Client: The target is the XisI protein from Cuspidothrix issatschenkoi: MDRIETYRNMIRNALKSYLDISYANANIRNRAAFDSESDQYLIISEGWAEKKHLHSCLIHIEIINGKVWIQCDNTEYGVANELMQSGIPKEDIVLGFHEPNVRQYTGFAVA

The starting nanobody is: QVQLQESGGGLVQAGGSLRLSCAASGNIYGFSYMGWYRQAPGKEREFVAAIYGFTNPIYADSVKGRFTISRDNAKNTVYLQMNSLKPEDTAVYYCASLQEQYWGQGTQVTVSS

The predicted pose of the binder on its target:
């Protein structure tokens, strides 16, 4: 299995764990949208608190030029550690939610 | 609604210390990212320090060794311990959360020479 297909599997497996999360005081569920042709991997949270429709991106990961970009991470503990524990090296992960000038301080890849 | 409230700013002599706090509320998903930025008059906002998940805290070079960021997850609060303060640390300090989508109103830190 090539490196990128390995990363795709690691990303999918990491994100599937968020599908079973329950949220207090809200009828919310997380839904996956995975497209390996464009390498877009999303967890969308959708639901209702009373009459208010709640809809947000919980996690957005994409693969760009062989690197794993975390574009959005609204989780409690962060997804980057889980990706590293799965075997994705730190130099292949970009914290895309940081502006480019800040990425130099993270120890992750800058691009 | 996510709300961020900074506190702990003030006037201090050079060489002194301050501790800033940022309390976050209103997000049902948690706060994996919390960070500090600052802006001095006439300058662009600059990064100071951040915590993301269980990774090591990160610091801008200008504050490394003098400032320490920490977090109390039970209170959704991040702290910035600022030691060995210099006049060039004078700025409004802003807390940011949820990958820089949410910003506090800021707290003034003034360091006199």
């Amino acid at each position: 299995m090539d490196r990128i297909e390995t990363y795709r599997n690691m990303i999918r497996n990491a994100l599937k764990s968020y599908l079973d999360i329950s949220y207090a005081n809200a009828n919310i569920r997380n839904r996956a949208a995975f497209d390996s042709e464009s390498d877009q991997y999303l967890i969308i949270s959708e639901g209702w608190a009373e009459k208010k429709h709640l809809h947000s991106c919980l996690i957005h990961i994409e693969i760009i030029n062989g690197k794993v970009w975390i574009q959005c991470d609204n989780t409690e503990y962060g997804v980057a550690n889980e990706l590293m524990q799965s075997g994705i090296p730190k130099e292949d992960i970009v914290l895309g939610f940081h502006e480019p000038n800040v990425r130099q301080y993270t120890g992750f890849a800058v691009a | 609604q996510v709300q961020l409230q900074e506190s702990g700013g003030g006037l201090v002599q050079a060489g002194g210390s301050l501790r800033l706090s940022c309390a976050a509320s209103g997000n049902i998903y948690g706060f994996s990212y919390m960070g500090w930025y600052r802006q001095a008059p006439g300058k662009e906002r600059e990064f100071v320090a951040a915590i993301y998940g269980f990774t090591n805290p990160i610091y801008a070079d200008s504050v490394k060794g003098r400032f320490t960021i920490s977090r109390d997850n039970a209170k959704n609060t991040v702290y910035l311990q600022m030691n060995s303060l210099k006049p060039e640390d004078t700025a409004v300090y802003y807390c940011a959360s949820l990958q820089e989508q949410y910003w506090g109103q800021g707290t003034q830190v003034t360091v006199s020479s």

How does it sit?

Consultant: All structures and binding outcomes here come from computer prediction, not measurement. Numbering runs sequentially along each chain, without an antibody scheme, and swaps always name nanobody residues.

In CDR1, Tyr29 lies against target Tyr23, Ser45 and Leu58, while Tyr33 meets target Phe97 and His98. In CDR2, Tyr52 hydrogen-bonds to target Asp73 and the Ala80 backbone, and Ile58 rests on target Tyr105 and Thr106. Framework Phe47 covers target Val102 and Tyr105, and CDR3's Gln99 bonds to the target's Asp73 backbone.

Client: What happens with Tyr29Trp, Phe54Ile and Ile58Lys?

Consultant: This mutant is predicted to bind far worse. No reliable pose emerges, so contacts cannot show which swap is responsible. The starting design remains the parent sequence, meaning the best so far.

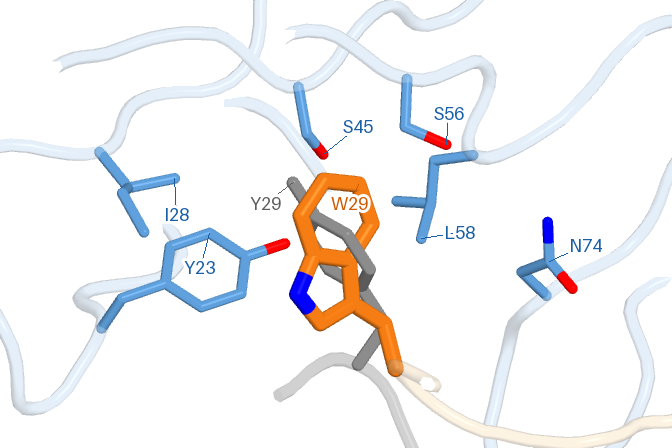
Tyr29Trp near target Tyr23, Ser45 and Ser56, with the old side chain gray, the new orange and target residues blue. These views use one predicted model apiece and draw its polar contacts as dashes; some don't hold up in repeat predictions, and the text doesn't count them.

Client: And Ile28Trp, Tyr29Phe and Ser32Gly, all in CDR1?

Consultant: The modelled interface improves, and this becomes the parent sequence. Ile28 only grazed the target, whereas Trp28 spreads across its Tyr23, Ile28, Leu54 and His55 and hydrogen-bonds to its Ser45. Phe29 and Gly32 give up their predecessors' hydrogen bonds. The larger ring's coverage may outweigh that, though no swap is isolated.

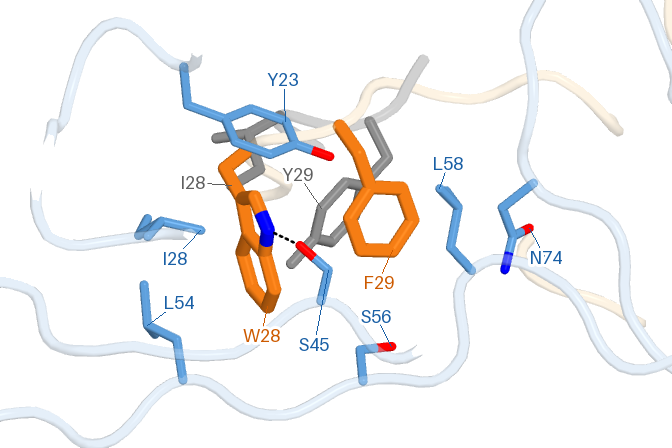
Tyr29Phe and Ile28Trp beside target Tyr23, Ser45 and Leu54.

Client: What about Phe29Tyr, Tyr52Arg and Gly53Leu?

Consultant: Predicted binding is much weaker. Tyr29 adds hydrogen bonds, Leu53 meets target Glu76 and Tyr77, and Arg52 forms a salt bridge with target Asp73. But Tyr52's contacts with target Ala80, Leu95 and Phe97 vanish, suggesting that charge pairing cannot replace the ring's fit.

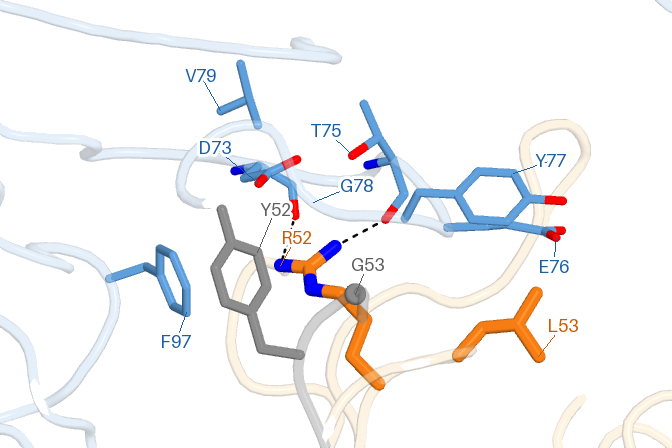
Tyr52Arg and Gly53Leu near target Asp73, Glu76 and Tyr77.

Client: How do Tyr52Leu and Ile58Thr fare?

Consultant: The modelled interface deteriorates sharply. Thr58 keeps Ile58's partners, but Leu52 retains only target Asp73 and Gly78, without hydrogen bonds. Leucine probably lacks the reach and polar tip this site favors.

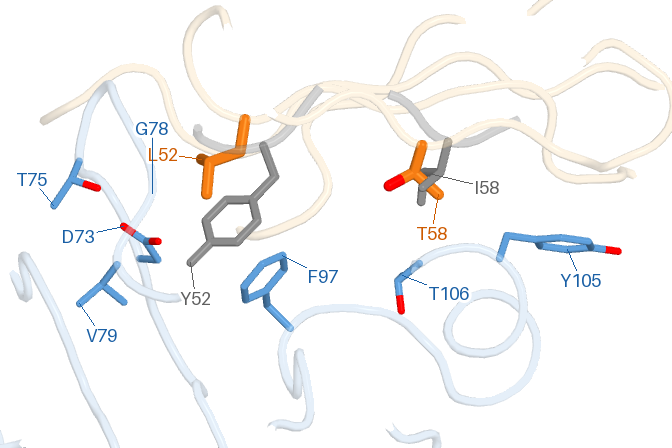
Tyr52Leu and Ile58Thr with target Asp73, Gly78, Tyr105 and Thr106.

Client: Phe54Val with Gln99Phe?

Consultant: That pair is predicted to bind worse. Val54 preserves the backbone bond to target Tyr77. Phe99 touches more of the target but loses glutamine's hydrogen bond to the Asp73 backbone, which may matter more than added surface.

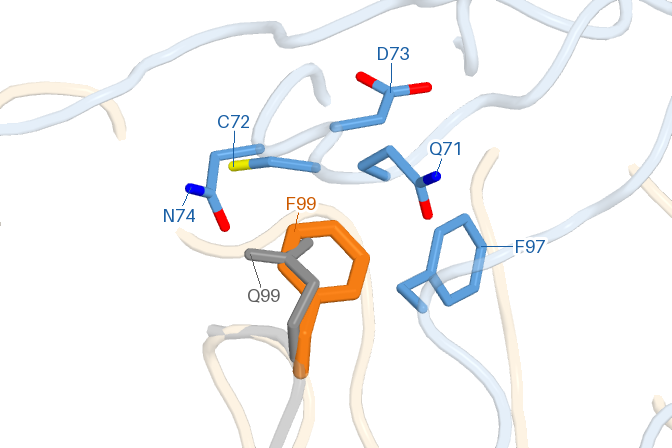
Gln99Phe beside target Cys72, Asp73 and Phe97.

Client: What comes of Tyr52Arg, Thr55His and Gln99Arg?

Consultant: Predicted binding is far weaker. Tyr52 and Gln99 both hydrogen-bonded to target Asp73, and Thr55 touched target Phe108, but the mutant's placement is too uncertain to say what replaces those contacts.

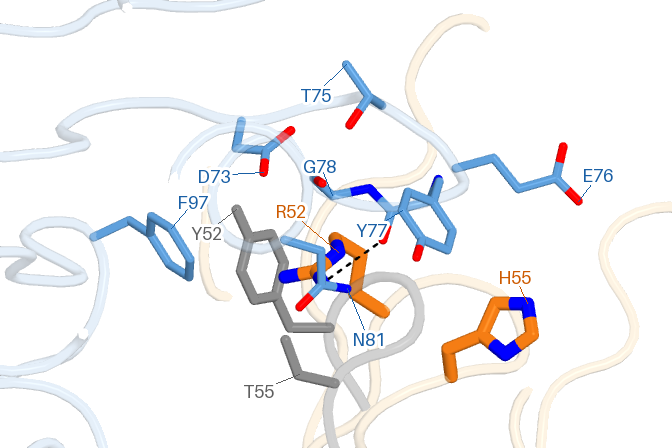
Tyr52Arg and Thr55His near target Asp73, Tyr77 and Asn81.

Client: And Tyr33Glu with Leu98Phe?

Consultant: This mutant is predicted to bind better and becomes the parent sequence. Glu33 meets target Phe97 and His98 just as tyrosine did, while Phe98 loses leucine's contact with target Asn74. An acid could suit the neighboring histidine, but the contacts do not explain the gain.

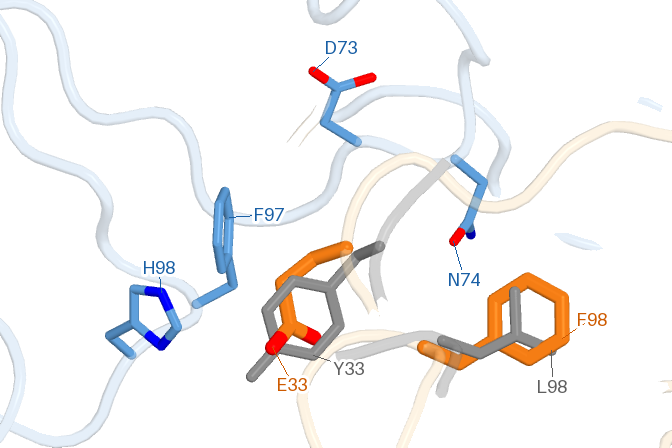
Tyr33Glu and Leu98Phe with target Asn74, Phe97 and His98.

Client: What do the reversions Trp28Ile and Glu33Tyr do?

Consultant: The modelled interface deteriorates. Of tryptophan's broad patch, Ile28 keeps only target Leu54, and Tyr33 touches target His98 but no longer Phe97. Lost coverage at position 28 is a plausible cause, though either swap could contribute.

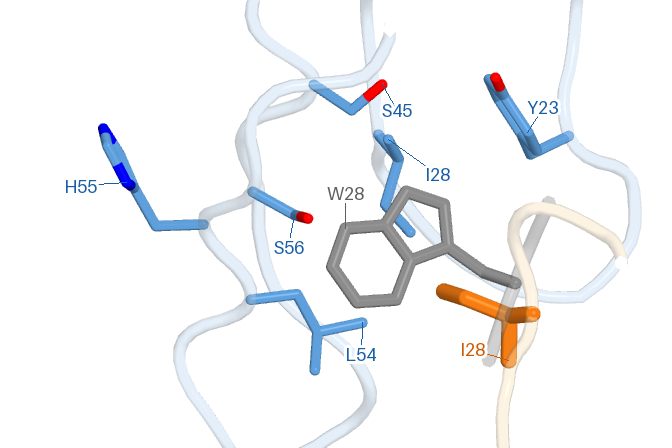
Trp28Ile beside target Tyr23, Ser45 and Leu54.

Client: How about Tyr52Ile, Thr55Ile and Glu100Lys?

Consultant: The mutant is predicted to bind much worse. Lys100 gains a hydrogen bond to target Ser56, and position 55 still only brushes target Asn81. Ile52 trades tyrosine's whole network for contact with target Tyr77, the likeliest source of the loss.

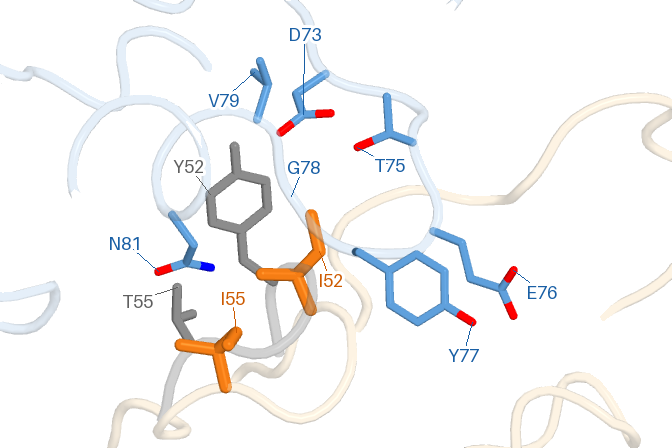
Tyr52Ile and Thr55Ile near target Asp73, Tyr77 and Asn81.

Client: Ile58Arg and Tyr59Trp?

Consultant: Predicted binding is far weaker, with no dependable pose. Ile58 lay against target Tyr105 and Thr106, while Tyr59 hardly reached that Tyr105. A long, charged side chain may suit this patch poorly, but that is conjecture.

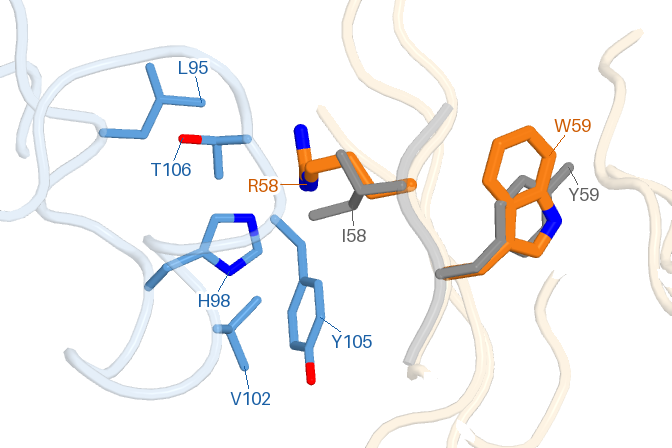
Ile58Arg and Tyr59Trp near target Val102, Tyr105 and Thr106.

Client: What of Tyr52Met, Phe98Gln and Gln99Leu?

Consultant: The modelled interface deteriorates greatly. Met52 and Leu99 both still reach target Phe97, and Gln98 makes only glancing contact. Neither nonpolar replacement keeps its predecessor's hydrogen bond to target Asp73, so hydrophobic contact alone seems insufficient here.

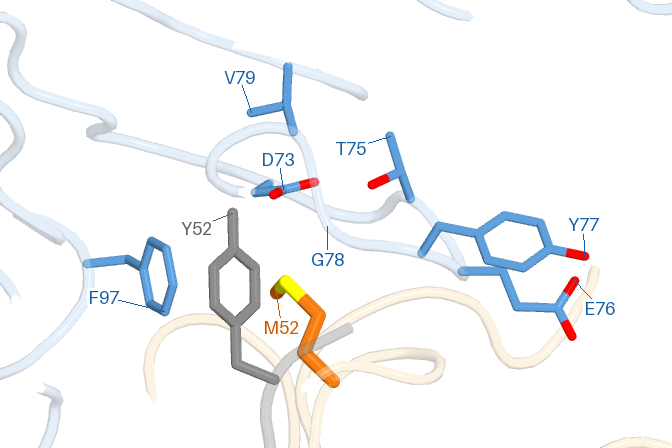
Tyr52Met beside target Asp73, Gly78 and Phe97.

Client: And Ala50His, Tyr52Lys and Ile58Trp?

Consultant: These are predicted to bind far worse. Ala50 had no stable target contact, whereas Tyr52 and Ile58 both did. The mutant cannot be placed reliably, leaving the cause unresolved.

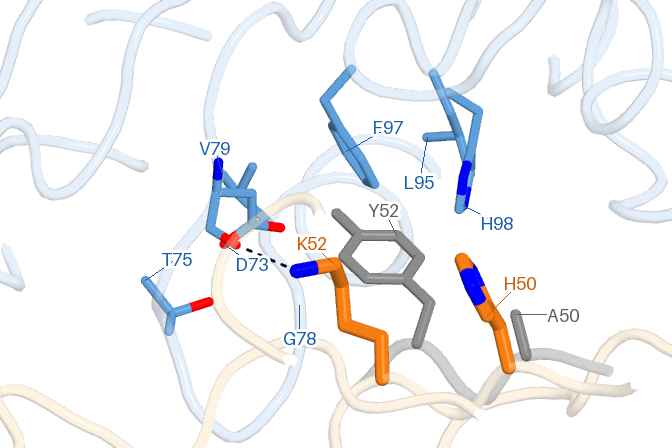
Tyr52Lys and Ala50His near target Asp73, Leu95 and Phe97.

Client: Suppose Trp28Ile and Glu33Tyr come with Phe54Arg?

Consultant: Predicted binding is weaker. Arg54 stays against target Tyr77, and Tyr33 bonds to the target's Phe97 backbone. However, Ile28 covers much less than tryptophan, and Gln99 loses its bond to target Asp73. The reversions lost without Arg54 too, so arginine need not be responsible.

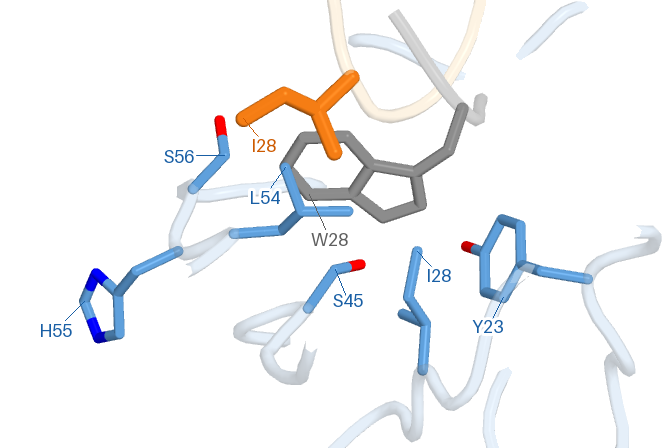
Trp28Ile near target Ile28, Leu54 and His55.

Client: What about Phe31Tyr, Tyr52Phe and Glu100Ser?

Consultant: This mutant is predicted to bind worse. Positions 31 and 100 make little or no contact either way. Phe52 keeps the ring against target Asp73, Gly78 and Phe97 but loses the hydrogen bonds. The drop is milder than in other mutants replacing Tyr52, hinting that ring and hydroxyl both contribute.

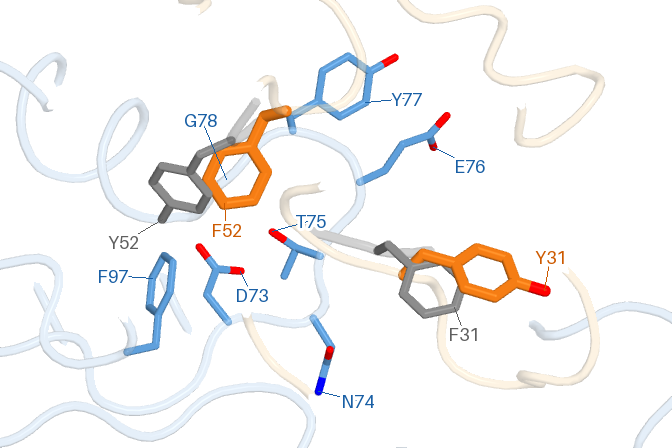
Tyr52Phe and Phe31Tyr with target Asp73, Asn74 and Phe97.

Client: Phe31Ile, Phe54Arg and Asn56His?

Consultant: Predicted binding is stronger, making this the parent sequence. Asn56 had no lasting contact, but His56 hydrogen-bonds to the target's Thr106 backbone and rests against its Phe108, roles that suit a polar ring. Arg54 exchanges contact with target Tyr77 for a backbone bond to Glu76, and Ile31 stays peripheral. His56 plausibly helps, although the swaps are not separated. Meanwhile, Trp28 shifts toward target Ala49 and loses its Ser45 bond.

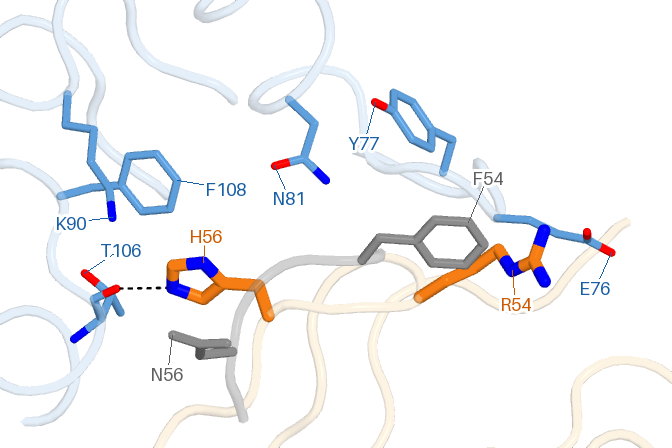
Phe54Arg and Asn56His near target Glu76, Thr106 and Phe108.

Client: How do Gly32Asp, Gly53Asn and Phe98Tyr fare?

Consultant: The modelled interface deteriorates sharply. Asn53 gains a bond to the target's Tyr77 backbone, Asp32 makes scant contact, and Tyr98 loosens Phe98's contact with target His98. Replacing the glycines might strain the loops, or Asp32 might repel target Asp73, but the contacts settle neither idea.

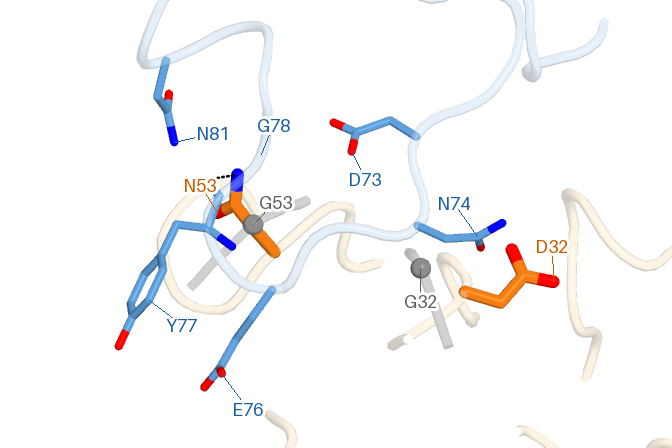
Gly53Asn and Gly32Asp near target Asp73, Asn74 and Tyr77.

Client: And Gly30Asp, Gly32Ser and Tyr52Thr?

Consultant: Predicted binding is much weaker. Asp30 remains marginal, and Ser32 regains a bond to the target's Thr75 backbone. Thr52 merely skims target Gly78 and His98, probably being too short to fill tyrosine's place.

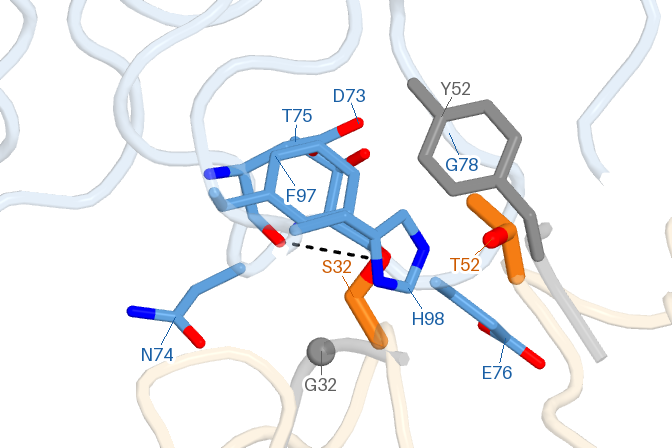
Tyr52Thr and Gly32Ser with target Asp73, Thr75 and Gly78.

Client: Which design comes out best overall?

Consultant: The one carrying Ile28Trp, Tyr29Phe, Phe31Ile, Ser32Gly, Tyr33Glu, Phe54Arg, Asn56His and Leu98Phe. It is predicted to bind far better than the start, with a confidently modelled interface.

Its sequence is: QVQLQESGGGLVQAGGSLRLSCAASGNWFGIGEMGWYRQAPGKEREFVAAIYGRTHPIYADSVKGRFTISRDNAKNTVYLQMNSLKPEDTAVYYCASFQEQYWGQGTQVTVSS

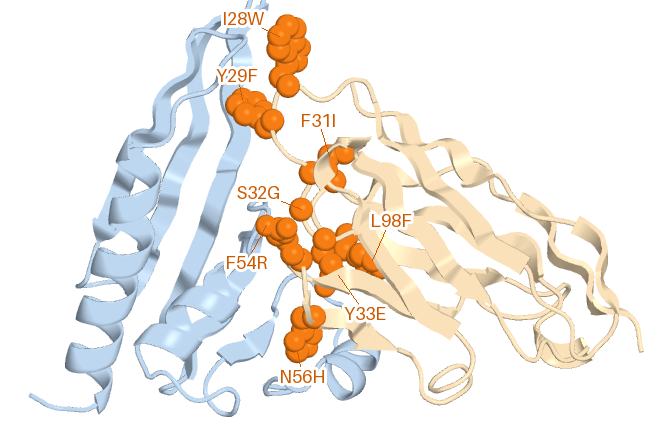
The final complex, with the target pale blue, the nanobody pale orange and side chains differing from the start as orange spheres.

Client: So what does this target want from a binder?

Consultant: The predictions most consistently favor Tyr52, whose ring and hydrogen bonds suit the site around target Asp73, Ala80, Leu95 and Phe97. Every mutant replacing it fares worse, although each carries other swaps.

They also favor aromatic Trp28 and Phe29 around target Leu54, and Gln99's amide beside the target's Asp73 backbone. Nonpolar Phe47 and Ile58 cover the target's Tyr105 region, with His56 reaching its Thr106 and Phe108. Glu33 hydrogen-bonds to target His98 in the final model, though its own contribution is uncertain.

The predictions discourage aliphatic, small or charged residues at position 52, shrinking Trp28, and making position 99 nonpolar. More tentatively, they disfavor charge or extra bulk at 58 and replacing Gly32 or Gly53. A new hydrogen bond or salt bridge is no assurance of stronger predicted binding when established contacts are lost.